Side-chain swaps in an antibody Fv against a Paenibacillus sigma-70 region 4 domain

The binder covers a largely helical surface, with short connecting loops, on a Paenibacillus protein containing an RNA polymerase sigma-70 region 4 domain. This surface mixes basic side chains with hydrophobic patches. All structures, and all gains and losses in binding, are computed estimates rather than measurements.

Target: MTDRILSEAIKTLRPSERKVLYLKFMQDQTDKEIAESLGSTRQAATKLRKKVLLKLKSHLEKLKCTP

Starting Fv: VH: QVQLVQSGAEVKKPGSSVKVSCKASGGSFSNYAIGWVRQAPGQGLEWVGSVIPVLGAANYARKFQGRVTITADKSSNIAYMELTSLRFEDTAVYYCARGGREYDDDDYFNSLDAMDVWGQGTTVTVSS VL: QSALTQPPSASGSPGQSVTISCTGTYNDLGFPFFVSWYQQHAGKVPKLMIFEDSKRPSGVPDRFSGSKSGNTASLTVSGLQAEDEADYYCSSEGLKYTTVVFGGGTKLTVL

Co-folded model of the target and the binder:
Amino acid sequence: MTDRILSEAIKTLRPSERKVLYLKFMQDQTDKEIAESLGSTRQAATKLRKKVLLKLKSHLEKLKCTP
Amino acid sequence: QVQLVQSGAEVKKPGSSVKVSCKASGGSFSNYAIGWVRQAPGQGLEWVGSVIPVLGAANYARKFQGRVTITADKSSNIAYMELTSLRFEDTAVYYCARGGREYDDDDYFNSLDAMDVWGQGTTVTVSS
Amino acid sequence: QSALTQPPSASGSPGQSVTISCTGTYNDLGFPFFVSWYQQHAGKVPKLMIFEDSKRPSGVPDRFSGSKSGNTASLTVSGLQAEDEADYYCSSEGLKYTTVVFGGGTKLTVL
Repeated sequence: MTDRILSEAIKTLRPSERKVLYLKFMQDQTDKEIAESLGSTRQAATKLRKKVLLKLKSHLEKLKCTP
Repeated sequence: QVQLVQSGAEVKKPGSSVKVSCKASGGSFSNYAIGWVRQAPGQGLEWVGSVIPVLGAANYARKFQGRVTITADKSSNIAYMELTSLRFEDTAVYYCARGGREYDDDDYFNSLDAMDVWGQGTTVTVSS
Repeated sequence: QSALTQPPSASGSPGQSVTISCTGTYNDLGFPFFVSWYQQHAGKVPKLMIFEDSKRPSGVPDRFSGSKSGNTASLTVSGLQAEDEADYYCSSEGLKYTTVVFGGGTKLTVL
């Protein structure tokens, strides 16, 4: 159940969003290190990380509310 | 439409060096990742290394560590790959390719997940 | 040795479907990675056929399809045509932006 819900949410992520999620939460990288991995700026990485978290929270709340 | 145009064929002796250029025309590559891929006669594709010109950061395949240098000149839209201490096994066609770019608002993110623009290739022959 | 394993050859008759596999050594193709597929005709430069596991660039016919399950990706060519005879390579980008791995390639023959 939990793995299926997470799998559905992950399918909505773009390539950079998937990398941010993995690098931040599976490898505990800083936003500076994430930016280097994404070929972008630290500010862009920070903004994307925050957006990914909001996207995942929103998706999970919709699944809980769907009949 | 962006095109990648590479420098001409080279014949080199073992132990020497070669520097291949890759110029973007019809657009800029400064914010794209540029990858270098080679193909020996009758063989498959092999990644050599890559650079993101705006960051100046490059990575190299372990096999080429210490022998390859990949650089870019943003102002001229030219990327370079220099391979030193050439061996007979370095005989190959060397390609440059531009990676994909993903946008989020005004930000962009680079990758080599999808190399959609390739140079014509540069044949490097190592012969004594 | 390539970290992505492809069969060295595949074949089919015109009109048939052929599937080419690409398998990572460990979790080379699972989350968070994406797979791309390239077509290369003899003497030509590679052409991107599939990216992000299953997406097609503009101009690539929909008879080329990609899929991925776990650590294995597949390229399926349906309605096989003579011009599909070429070498096919899978690839994936590592966690760092510039670390690319190619499969060993599959020569597709149209009988």

Binder residues are marked HC (heavy chain) or LC (light chain), and unmarked residues belong to the target. Numbering is sequential along each chain. Each trial modifies the reference, the best design so far.

1. LC E93→D + LC T98→I alters a CDR-L3 salt bridge to K19 and a threonine with no steady contact. The variant behaves as an improved binder in the prediction and becomes the reference. LC D93 keeps the bridge, and LC I98 rests against G39. The added nonpolar contact may help, but the swaps are not tested separately.

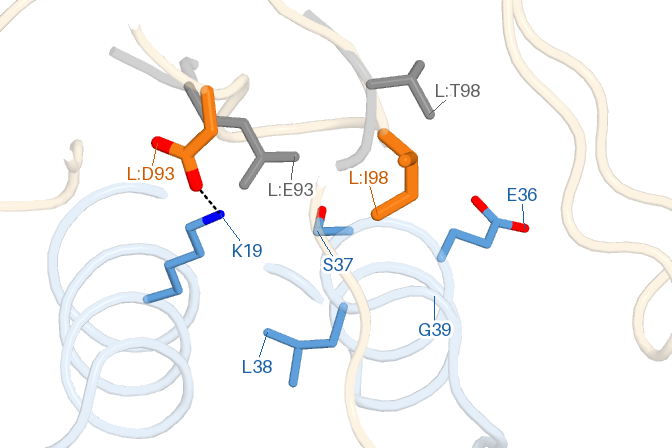
LC E93→D + LC T98→I near target K19 and G39, with old side chains gray, new ones orange and target residues blue. Dashes in these pictures mark polar contacts in a single prediction; the description keeps to bonds found in a majority of the models.

2. HC F109→I + LC L95→I replaces a CDR-H3 ring lying against S16, L38, S40, A44 and L48, and a leucine touching Y22. Should the binder carry both, its predicted affinity will fall sharply. LC I95 touches Y22 and L23, but HC I109 reaches only S16 and L48, and neighbouring backbone hydrogen bonds to L38 and S40 disappear. Isoleucine probably underfills the ring's pocket.

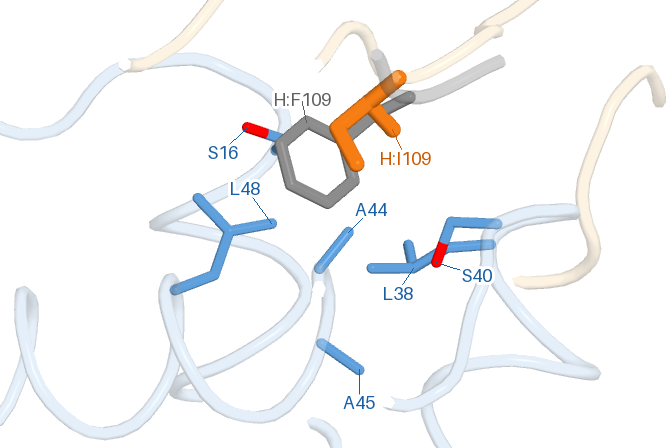
HC F109→I among target S16, L38, S40, A44 and L48.

3. HC Y108→L changes a residue whose backbone hydrogen-bonds to S40. The swap reduces predicted affinity. Leucine contacts S40 and L48, but the binder shifts, losing that bond and the CDR-H2 contacts with G39. The new packing apparently does not repay the displacement.

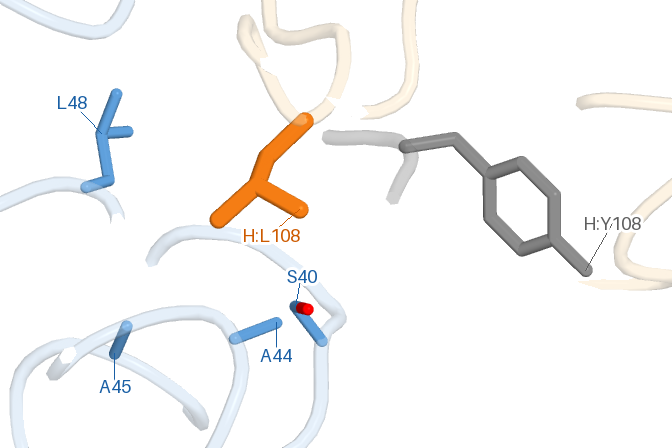
HC Y108→L near target S40, A44 and L48.

4. HC F109→V + LC E52→F alters the pocket ring and a CDR-L2 contact with P15. The binder bearing them is predicted to underperform the reference badly. No reliable pose emerges, so the contacts cannot be read. Valine may be too small for the pocket, although either swap could be responsible.

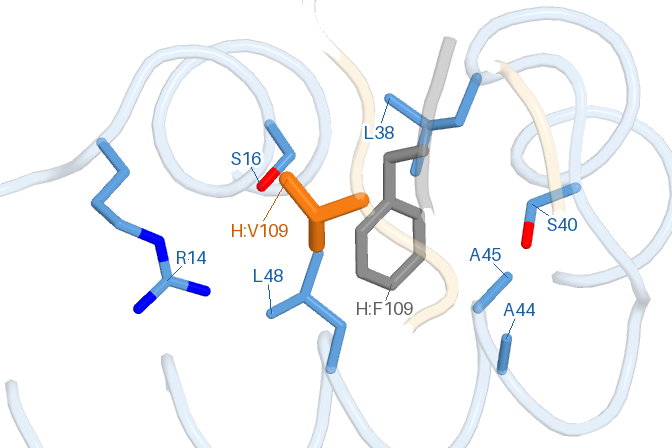
HC F109→V, overlaid on the earlier pose, with target S16, L38, A44 and L48.

5. HC E102→D + LC E52→Q changes a glutamate that lies against R14 and S16, bridging to the first and hydrogen-bonding to the second, along with the P15 contact. As a variant of the reference, this is a weaker binder in the model. HC D102 keeps the polar bonds but loses the packing, while LC Q52 still touches P15. Glutamate's extra methylene may matter.

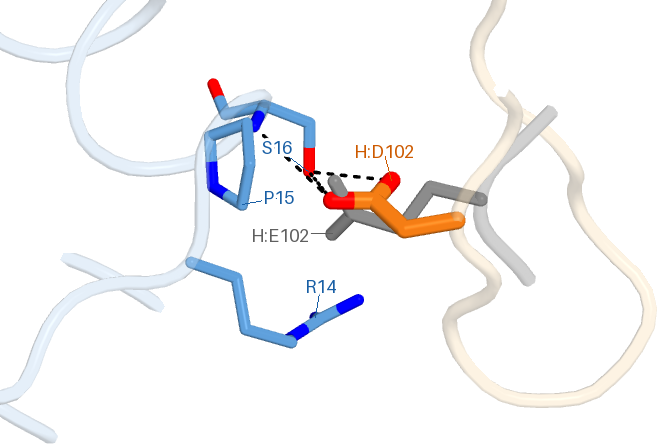
HC E102→D beside target R14, P15 and S16.

6. LC E52→I + LC K96→R + LC I98→N changes residues that touch P15, graze Q29 and S37, and rest on G39, respectively. The variant behaves as a compromised binder in the calculation. LC I52 retains P15 and LC R96 meets S37, but LC N98 has no lasting contact. Losing that nonpolar packing is a plausible cause.

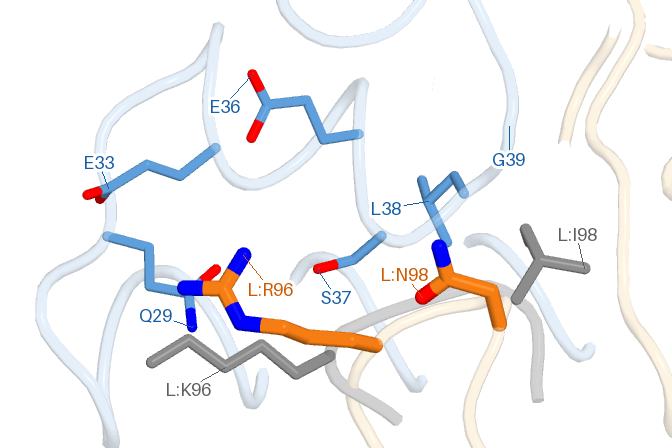
LC K96→R + LC I98→N near target Q29, S37 and G39.

7. HC I52→V trims a CDR-H2 side chain that contacts G39. Should the binder carry it, its affinity is expected to rise, and it becomes the reference. Valine only brushes G39, so the contacts do not explain the gain.

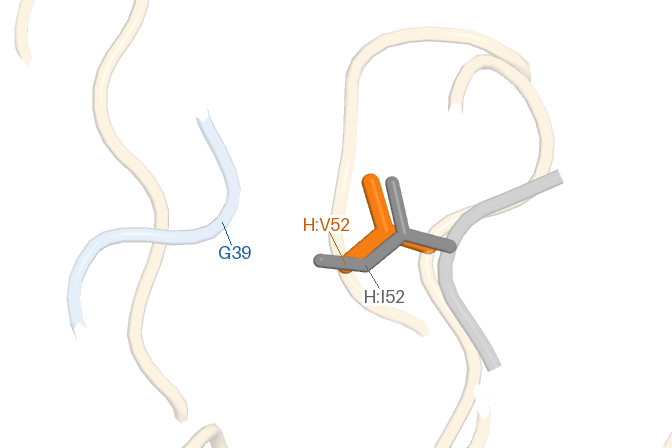
HC I52→V beside target G39.

8. HC L55→I + HC F109→L alters a CDR-H2 contact with G39 and S40, together with the pocket ring. The pair greatly reduces predicted affinity. The model finds no dependable pose. Loss of the ring is again suspect, though the altered branching at HC 55 may contribute.

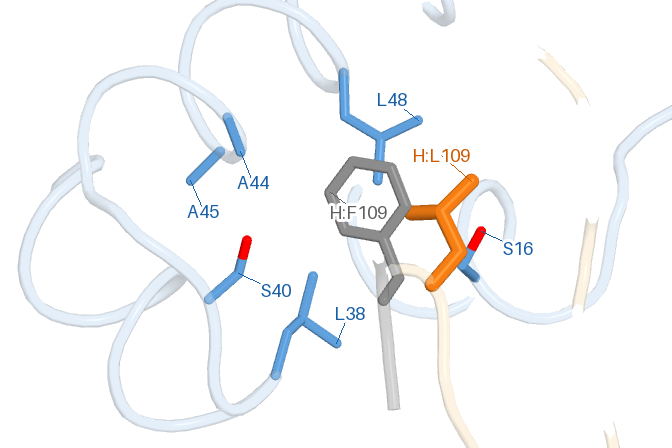
HC F109→L with target S16, L38, S40, A44 and L48.

9. HC Y108→S + LC L95→E changes the backbone partner of S40 and a leucine that lies on Y22 and L23, with a backbone hydrogen bond to K19. The binder bearing them is predicted to underperform the reference. HC S108 preserves its bond, whereas LC E95 loses all steady contact. A carboxylate probably suits this hydrophobic patch poorly.

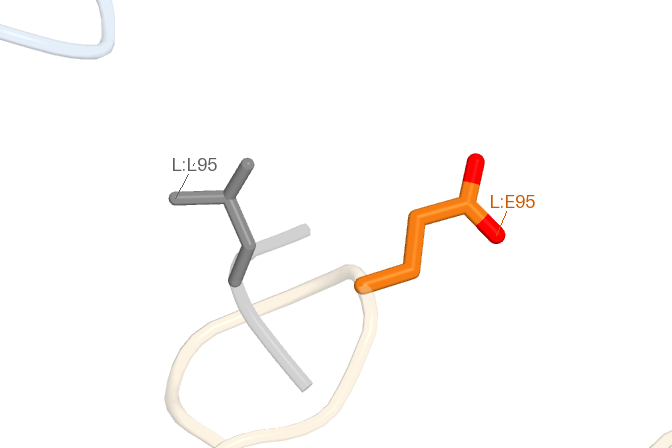
LC L95→E, with the old binder overlaid on the new pose and no target residue near enough to draw.

10. HC D107→Y + HC Y108→D + HC F109→L removes an aspartate that touches A44 and pairs with K47, the S40 partner, and the pocket ring. As a variant of the reference, this is a weaker binder by prediction. The pose moves: HC Y107 hydrogen-bonds to R14 and E17, HC D108 sits free, and HC L109 touches only L38. The new bonds seemingly cannot replace the salt bridge and pocket packing.

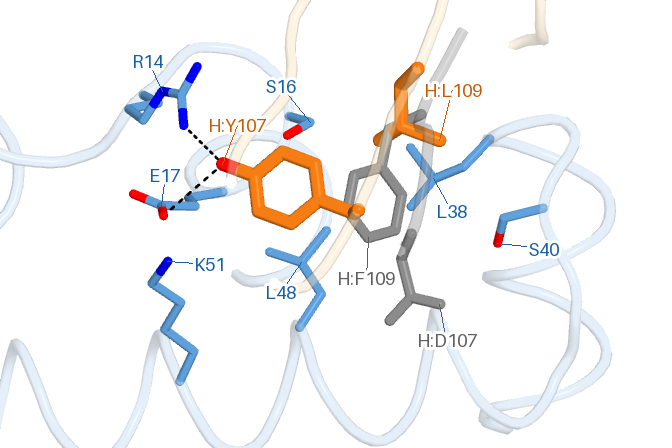
HC D107→Y + HC F109→L near target R14, E17, L38 and L48.

11. HC E102→G + HC N110→D removes the glutamate engaging R14, P15 and S16, and an asparagine bonded to the backbone of L38 and G39. The variant behaves as a severely compromised binder in the model. HC G102 makes no steady contact, and in a shifted pose HC D110 takes over the glutamate's partners, abandoning its own. This suggests that the R14 site attracts a carboxylate even at the cost of other contacts.

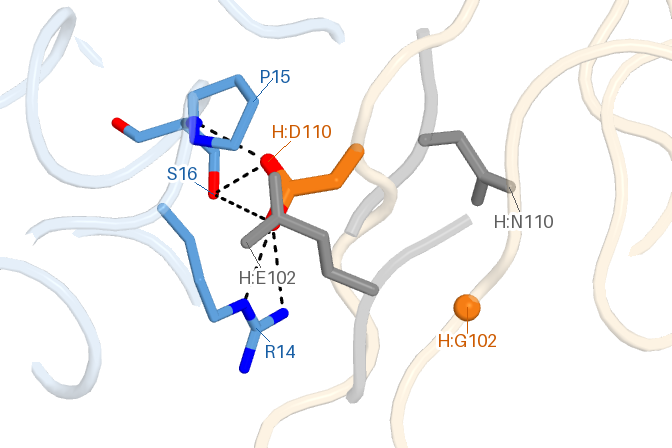
HC E102→G + HC N110→D near target R14, P15 and S16, with the old binder overlaid on the new pose.

12. HC F29→I + LC F34→Y changes a CDR-H1 residue without steady contact and a CDR-L1 ring against P15 and R18. Should the binder carry both, its computed affinity will rise, making this the reference. HC I29 still makes no contact, while LC Y34 keeps its packing and adds a hydrogen bond to R18. That bond may help, though an indirect effect of HC I29 cannot be excluded.

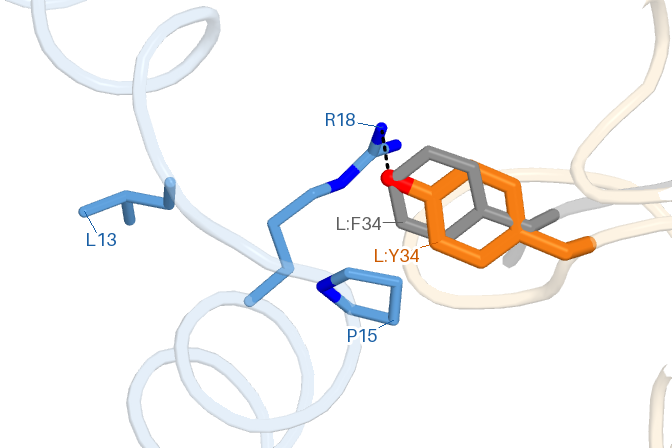
LC F34→Y beside target P15 and R18.

13. LC I98→Q replaces an isoleucine that now contacts both L38 and G39. The swap strongly reduces predicted affinity. Glutamine touches S37 instead, and LC Y34 loses its packing against R18. As the only swap here, it supports the inference that this site prefers a nonpolar side chain.

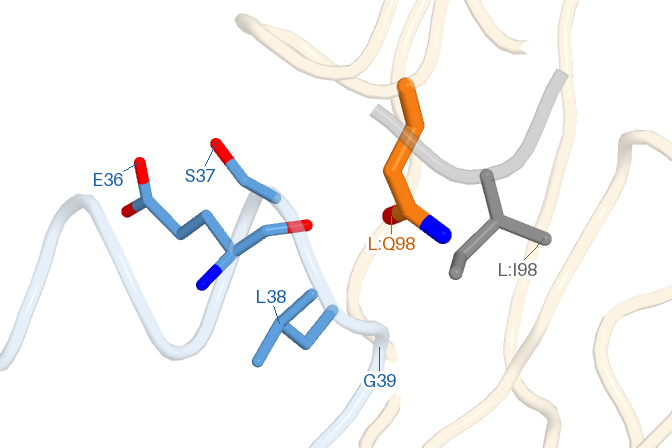
LC I98→Q near target S37, L38 and G39.

14. HC F109→Y + LC Y34→L + LC Y97→R changes the pocket ring, the tyrosine on P15 and R18, and a residue grazing E36 and S37. The binder bearing them is predicted to outperform the reference and replaces it. HC Y109 keeps the pocket contacts and adds a hydrogen bond to the A44 backbone. LC L34 touches only P15, so the R18 bond appears dispensable, and LC R97 remains peripheral. The new hydroxyl is a plausible contributor, but is not isolated.

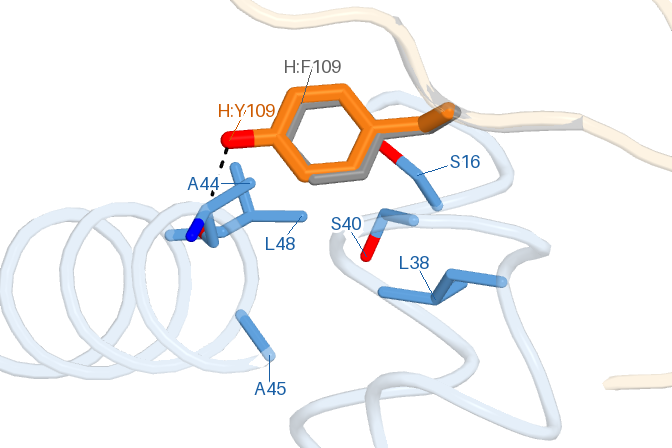
HC F109→Y among target S16, L38, S40, A44 and L48.

15. HC V52→F + HC Y109→F + LC P32→L alters the light touch on G39, the ring bonded to A44, and a proline against R18, K19 and Y22. As a variant of the reference, this is expected to be a much weaker binder. HC F52 covers G39 and S40, which HC L55 loses. The A44 bond and the LC 32 contact with K19 also vanish. Crowding in CDR-H2 may compound these losses.

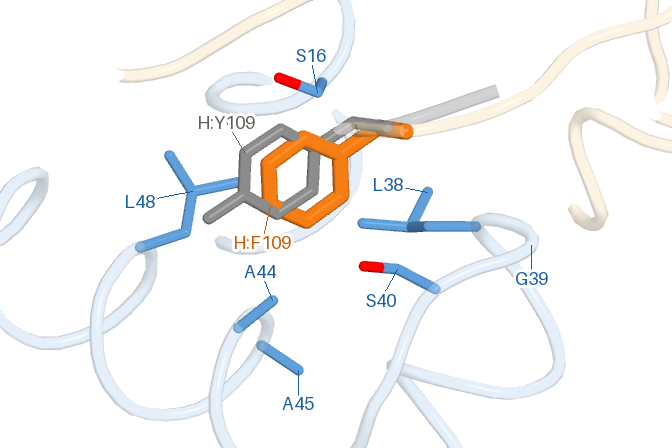
HC Y109→F near target S16, L38, A44 and L48.

16. HC Y109→L alone removes the ring that fills the pocket and bonds to A44. The variant behaves as a compromised binder in the prediction. Leucine reaches only S16 and L48, and LC I98 loses L38. An aromatic ring seems necessary to span the pocket, consistent with every aliphatic replacement tried.

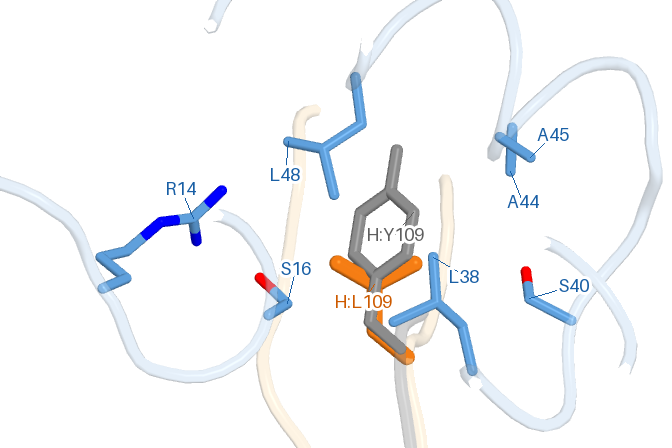
HC Y109→L among target S16, L38, S40, A44 and L48.

17. HC D104→L + HC D105→V + LC I98→F replaces an aspartate bridging R14 and K51 close to the like-charged E17, another whose backbone bonds to K47, and the isoleucine on L38 and G39. Should the binder carry these, its predicted affinity will drop steeply. HC L104 touches L48, HC V105 grazes K47, and LC F98 keeps only G39. HC D106 takes over the K47 bridge from HC D107. Stripping charge from a loop facing basic residues probably accounts for much of the loss.

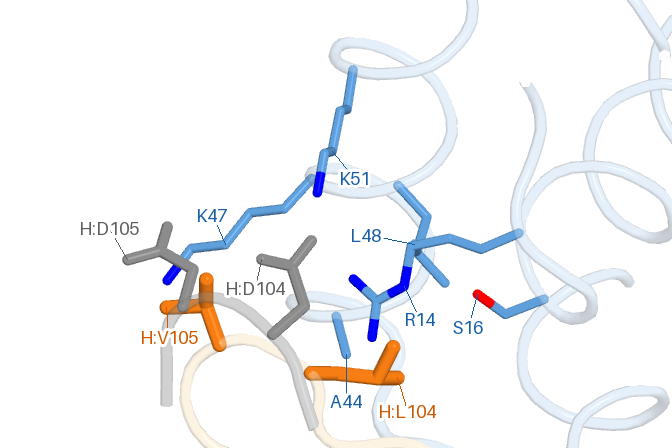
HC D104→L + HC D105→V near target R14, K47, L48 and K51.

The best design comes from trial 14 and carries HC F29→I + HC I52→V + HC F109→Y + LC F34→L + LC E93→D + LC Y97→R + LC T98→I. Its interface is modelled with confidence, and it is predicted to bind far better than the starting Fv.

Final Fv: VH: QVQLVQSGAEVKKPGSSVKVSCKASGGSISNYAIGWVRQAPGQGLEWVGSVVPVLGAANYARKFQGRVTITADKSSNIAYMELTSLRFEDTAVYYCARGGREYDDDDYYNSLDAMDVWGQGTTVTVSS VL: QSALTQPPSASGSPGQSVTISCTGTYNDLGFPFLVSWYQQHAGKVPKLMIFEDSKRPSGVPDRFSGSKSGNTASLTVSGLQAEDEADYYCSSDGLKRITVVFGGGTKLTVL

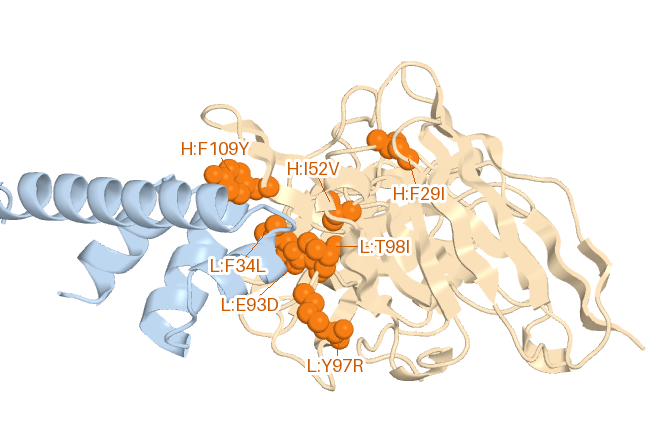
The final complex, with the target pale blue, the binder pale orange and side chains that differ from the start as orange spheres.

Against this target, the predictions favor an aromatic ring at HC 109 in the pocket formed by S16, L38, S40, A44 and L48, with tyrosine also bonding to the A44 backbone. They favor carboxylates facing the basic residues: HC E102 at R14, HC D104 at R14 and K51, HC D107 at K47, and LC D93 at K19. Nonpolar side chains suit the rest, with LC F31, LC P32 and LC L95 around Y22, LC I98 on L38 and G39, and HC L55 on G39 and S40 beside a small HC V52.

The clearest swaps to avoid, each tested alone, are leucine at HC 108 or HC 109 and glutamine at LC 98. Combined swaps also argue against removing the CDR-H3 acids, charging LC 95, enlarging HC 52, or disturbing the hydrogen bonds from HC N110 to the backbone of L38 and G39.